Side-chain swaps in a minibinder against the methyltransferase RsmD

The target is RsmD from Candidatus Pelagibacteraceae, an enzyme that methylates guanine 966 of 16S ribosomal RNA. The site consists mostly of two loop segments near its C-terminus, with a short stretch of helix and the edge of a strand.

Target sequence: MRIISGIKKGKKILLPDASITRPLKDNVKENIFNILTHNKQFKIIFENINVIDFFSGSGSFGIECLSRNAKKAYFVENNTKTQNTLYRNLSNNFPKEKYEISKKDFFKLDKTGLVQNYNPKLIFFDPPYAIKNFDEIYKFINSLNNIKDLILVLHIEKKRHIYFDNFKFNLEKIYGISKIIFLKN

Starting binder sequence: QSLADMTPEELERLAERLREELEGLLEAIRASGGNTPATRRRKRRYRRLFEILSRVEDEQIDQAEREEQQ

Modelled complex:
């Protein structure tokens, strides 16, 4: 797994134990960032934005944003071994001021407070395919519909049936078994 | 009837019925294109059924985990 673009282009991202965490595939990441770079409705200037990476794993998504000059990225990952890999990836590539790591479980975290205080331009959700309480993720994403110009990106398994009814812009892309949903008001 | 009392086959049949109804609601919502009382009712029903499907899927996961540990 490598950083695709930006100031750390070509640097390796260490992967966690595959028995613990599913990595974001390189082709899926490339396609997400193509949309965020080129799509009329969802393109973003990464310079000076804050990013939140929920279920961050190795940090591949948030790290890519930092390489593209995001101001700061907030990573949420509750698995201890995965956290160690995430920290090594971040500390090897970026100064401490560029990132923050939460060890908390997504379902126990004060997510609303985090979003209000961090003021992100971009949030990524990459839950495990067999995650329980997916309804809570769905409700939380829908609750963010009042934040104008915030881009939400959700990665789920293609077979999962889902629809977000409260966003002005809604784009769905299928890449193999992956479904990527882009949302913005 | 509690979801925990259902067999894996019963849970899957329930999940499939929920998915079919969710797809029908979604098609109707997309076809209307407006914010009518009927469309708002369909959106509320969609959210309610989605919550139920989530609980069914959680039970399927729980049953699979118990089976694996035996």

Nothing here comes from experiment: all structures and binding effects are computational predictions.

The binder has 70 residues, so any higher number belongs to the target. Its first helix meets target H161 and Y163, while its second runs from D165 past Y138 to K132. Each mutant is compared with the parent sequence, meaning the best design so far.

The first mutant, R30Y, reduces predicted binding. In the first helix, R30 only grazes target Y163, and with tyrosine the model cannot place the binder reliably. So faint a contact does not explain the loss.

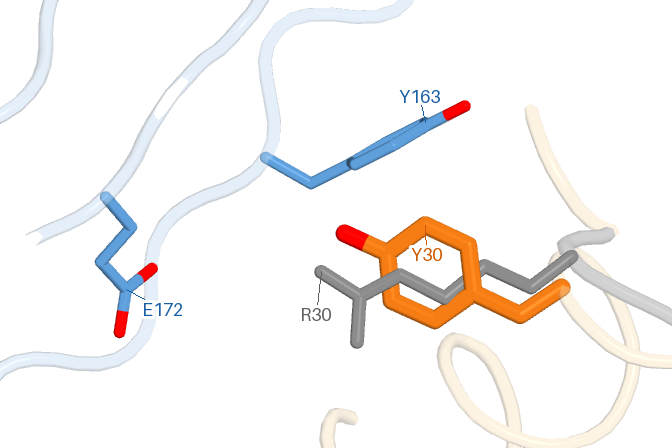
R30Y near target Y163 and E172, with the old side chain gray, the new one orange and target residues blue. Here and below, any dashes link polar atoms that lie close in one sampled model; a bond that most other predictions lack is treated as absent in the text.

With F50Y, predicted binding is reduced. F50, in the second helix, lies against target F134, D135, Y138 and I162, and the mutant has no dependable pose. The added hydroxyl may be hard to accommodate in this largely nonpolar patch.

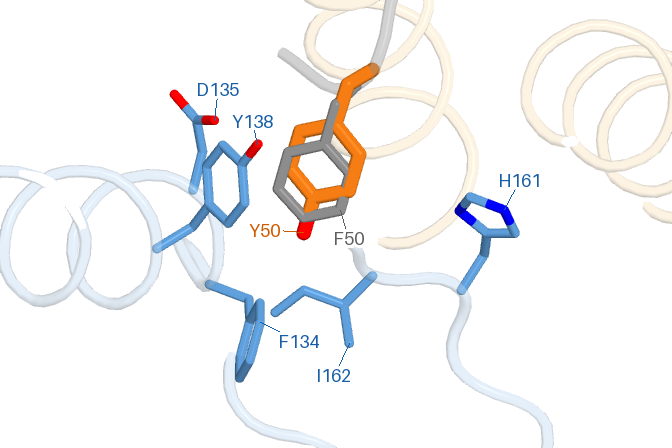
F50Y among target F134, D135, Y138, H161 and I162.

E57R/D58L sharply reduces predicted binding. E57 forms a salt bridge with target R160, while D58 touches K132 and hydrogen-bonds to the N133 backbone. The mutant's placement is uncertain. Removing two acids beside basic target residues is a plausible cause, though the swaps cannot be judged separately.

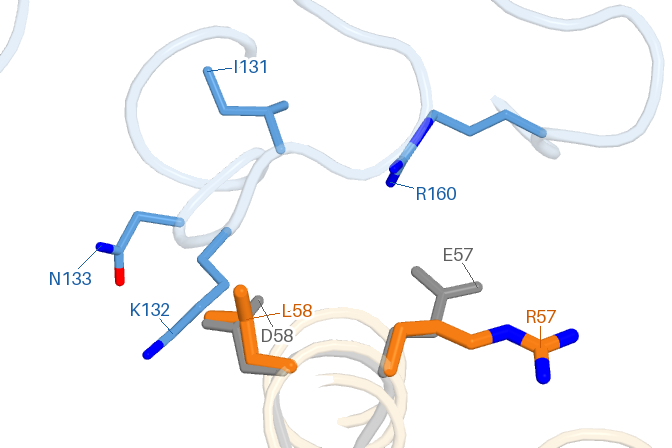
E57R/D58L laid onto the parent's pose, near target K132, N133 and R160.

Y46W greatly improves predicted binding. The second-helix tyrosine contacts target H161 and Y163 and hydrogen-bonds to both. Tryptophan gives up the bond to the Y163 backbone but also reaches Y138 and I162, so its larger ring probably fills the space between the target's helix and loop more fully. Nearby, binder R47 switches its salt bridge from D165 to D135, and K43 pairs with D165. Y46W joins the parent sequence.

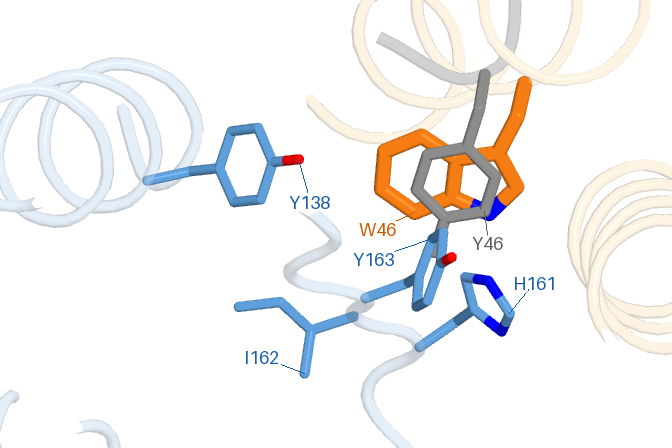
Y46W with target Y138, H161, I162 and Y163.

For K43R/D58S, predicted binding is reduced. Arginine keeps the salt bridge to target D165 and adds a hydrogen bond to Y163, and serine retains the aspartate's contacts with K132 and N133. However, binder L22, E23 and W46 each lose an interaction with H161, and a negative charge beside K132 disappears. Either swap could be responsible.

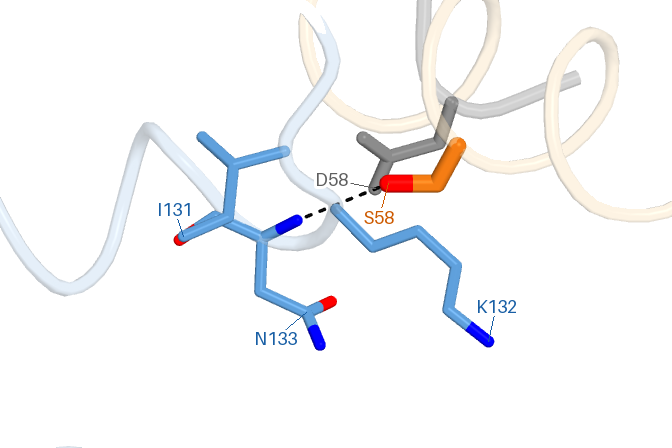
D58S beside target I131, K132 and N133.

S54T cuts predicted binding steeply. In the second helix, serine hydrogen-bonds to the backbone of target D135, whereas threonine just rests against that residue. W46 also loses its hold on H161, which hints that a small change here can shift the interface elsewhere.

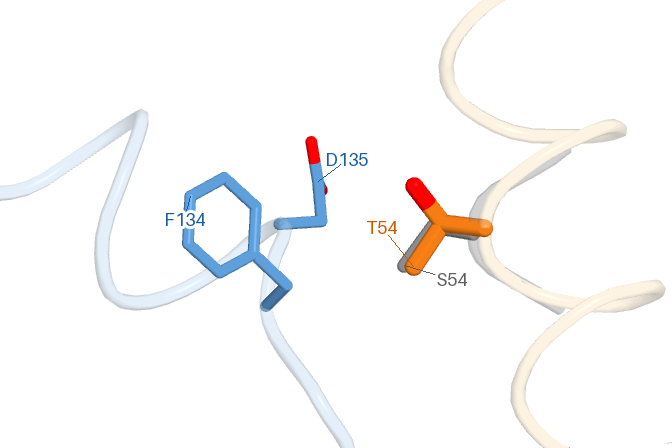
S54T next to target F134 and D135.

Under E23K/F50L, predicted binding is much reduced. In the parent, E23 hydrogen-bonds to target H161, and F50 nestles among F134, Y138, H161 and I162. The mutant both reverses a charge and removes a ring, and no trustworthy pose remains to show which matters more.

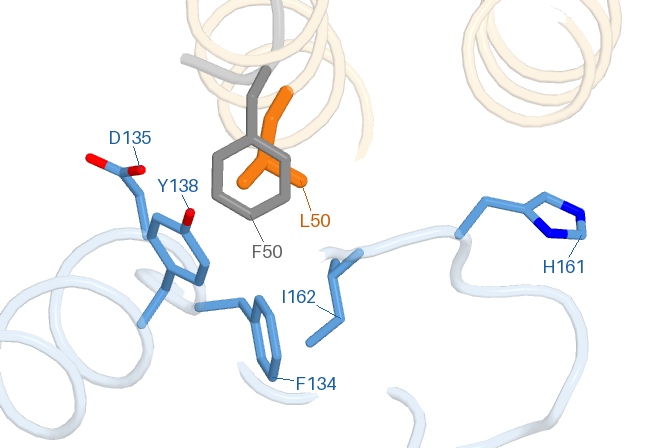
F50L amid target F134, D135, Y138, H161 and I162.

R30V/I61Y reduces predicted binding by a wide margin. R30 has little contact to lose, while I61, late in the second helix, sits on target A130 and K132. Tyrosine might be too bulky there, but the complex is too uncertain to assign blame.

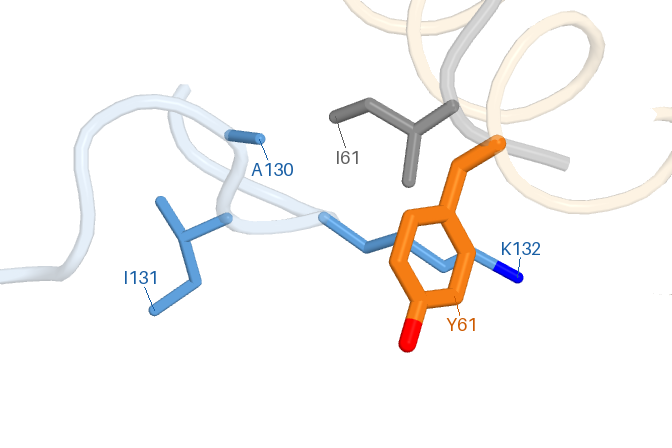
I61Y by target A130, I131 and K132.

F50M leaves predicted binding heavily reduced, with no well-defined complex. Methionine is hydrophobic but flexible, and presumably cannot reproduce the flat face that phenylalanine offers target F134 and Y138.

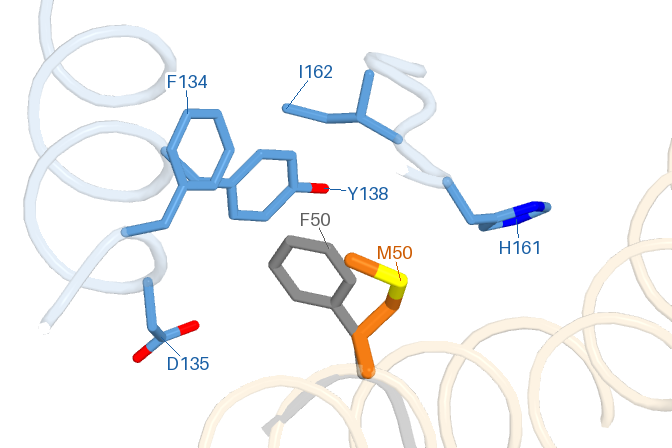
F50M with target F134, D135, Y138, H161 and I162.

F50A greatly reduces predicted binding, and the pose is again unresolved. A lone methyl group would leave most of the ring's space against target F134, Y138 and I162 empty.

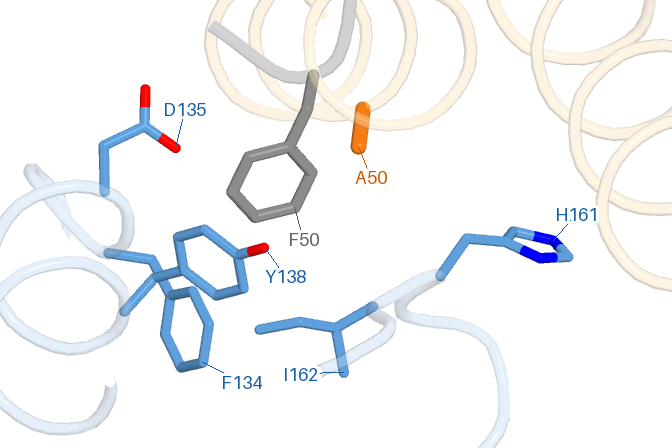
F50A facing target F134, D135, Y138, H161 and I162.

With L26V, predicted binding is improved. The first-helix leucine leans on target Y163, while the shorter valine meets H161. Binder R19 now touches K159, R30 forms a salt bridge with E172, and K43 reaches Y163, suggesting that the smaller side chain lets the binder settle differently. The gain comes despite E23 and W46 losing hydrogen bonds to H161, so those bonds appear dispensable. L26V is carried forward.

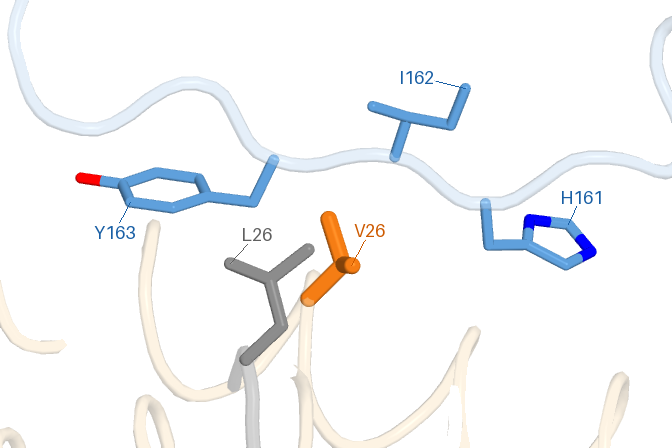
L26V alongside target H161, I162 and Y163.

R30N leaves predicted binding essentially unchanged. Asparagine drops the new salt bridge to target E172 and finds no lasting partner, so that ion pair seems to contribute little. The parent keeps arginine.

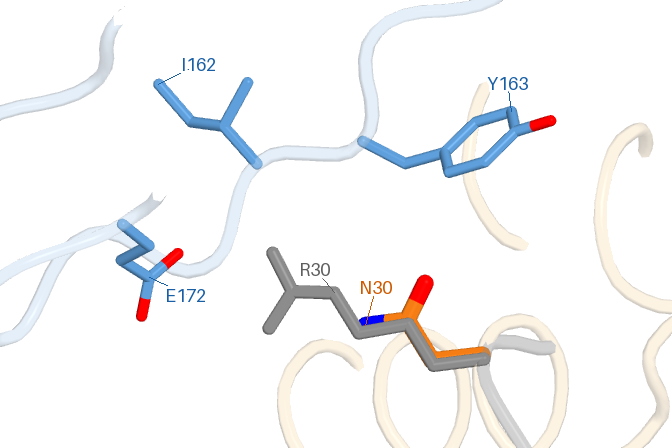
R30N near target I162, Y163 and E172.

After S54M, predicted binding is about the same. In this parent the serine only brushes target F134 and D135. Methionine makes fuller contact with both, to no evident benefit, and is not adopted.

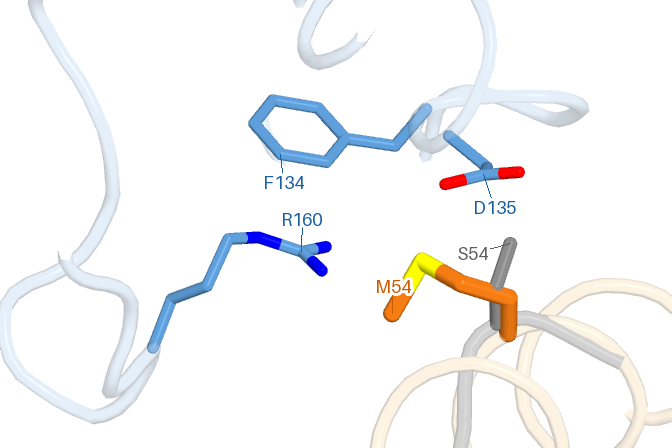
S54M with target F134, D135 and R160.

F50I strongly reduces predicted binding. Isoleucine touches target H161 in place of the ring's contacts with F134, D135, Y138 and I162. The first helix rearranges too, with V26 leaving H161 and I29 leaving Y163. Taken together, the swaps at 50 suggest that this patch needs phenylalanine's shape as well as its hydrophobicity.

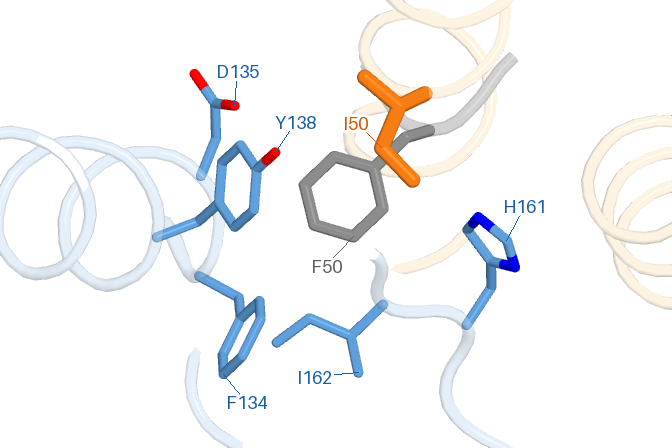
F50I among target F134, D135, Y138, H161 and I162.

D62E makes no real difference to predicted binding. The longer acid loses the salt bridge to target K132, but binder E65, roughly a helical turn along, takes it over and probably compensates. D62 stays.

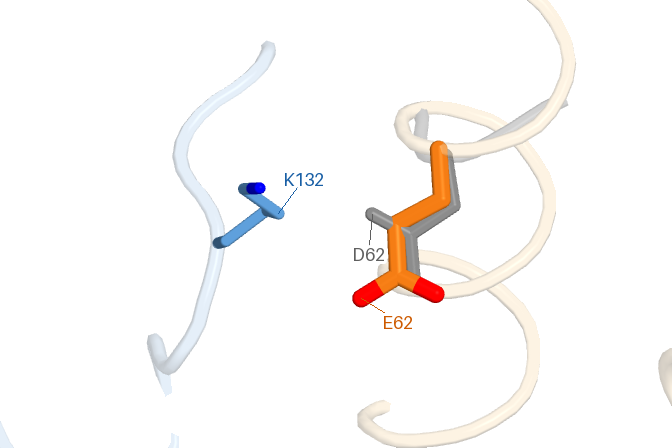
D62E beside target K132.

L22Q/S54V improves predicted binding. Position 22 only skims target H161 before and after, while valine sits against D135 more firmly than serine. Binder R47 loses its salt bridge to D135, but two like-charge encounters also vanish: R47 with target K139, and E51 with D135. That relief may help, although neither swap can be credited alone. Both enter the parent sequence.

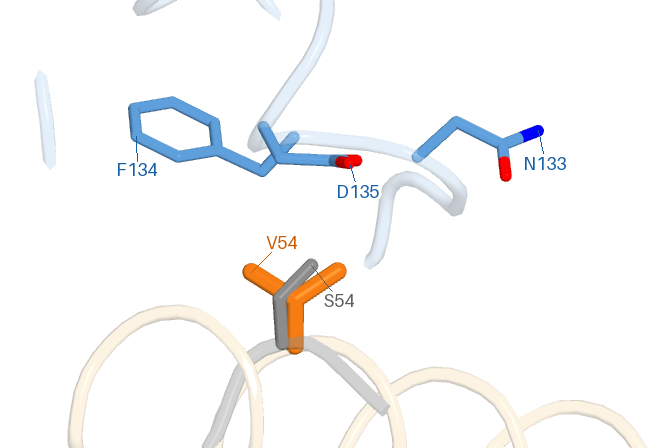
S54V with target N133, F134 and D135.

For I29Y/V54N, predicted binding is reduced. Tyrosine touches target Y163 as the first-helix isoleucine does, and asparagine keeps the D135 contact while adding a hydrogen bond to its backbone. These contacts do not account for the decline.

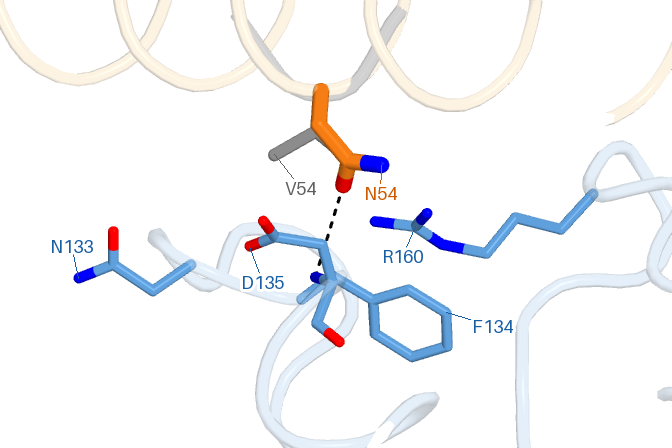
V54N near target N133, F134, D135 and R160.

R30M leaves predicted binding largely unchanged and is not kept. Methionine trades the salt bridge to target E172 for contact with N170, further evidence that the charge here is optional.

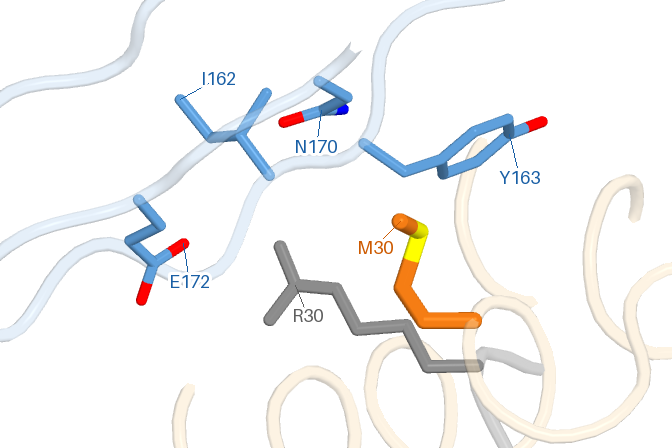
R30M with target I162, Y163, N170 and E172.

The best design overall is L22Q/L26V/Y46W/S54V. Its modelled interface is confident, and its predicted binding is greatly improved over the start.

Final binder sequence: QSLADMTPEELERLAERLREEQEGLVEAIRASGGNTPATRRRKRRWRRLFEILVRVEDEQIDQAEREEQQ

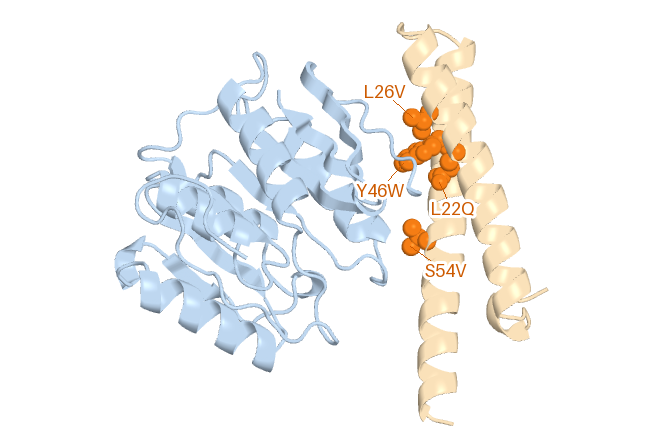
The final complex, with the target pale blue, the binder pale orange and side chains that differ from the start as orange spheres.

For this target, the predictions favor an aromatic center on the binder's second helix: tryptophan at 46 against target Y138 and I162, and phenylalanine at 50 against F134, D135 and Y138. On the first helix, they prefer a compact valine at 26 beside H161, with I29 retained on Y163. Valine at 54 is favored in combination with Q22, but no simple rule covers that position, since methionine is neutral and threonine costly.

Around this center, the favored design keeps complementary charges, with K43 facing target D165, E57 facing R160, and D58 and D62 near K132, plus a nonpolar I61 on A130 and K132. Evidence for most of these comes only from paired swaps. Position 30 tolerates asparagine or methionine, though tyrosine fares worse in the starting design. Above all, the predictions argue against replacing F50, stripping the acids from 57 and 58 together, or assuming that an extra hydrogen bond makes a better binder.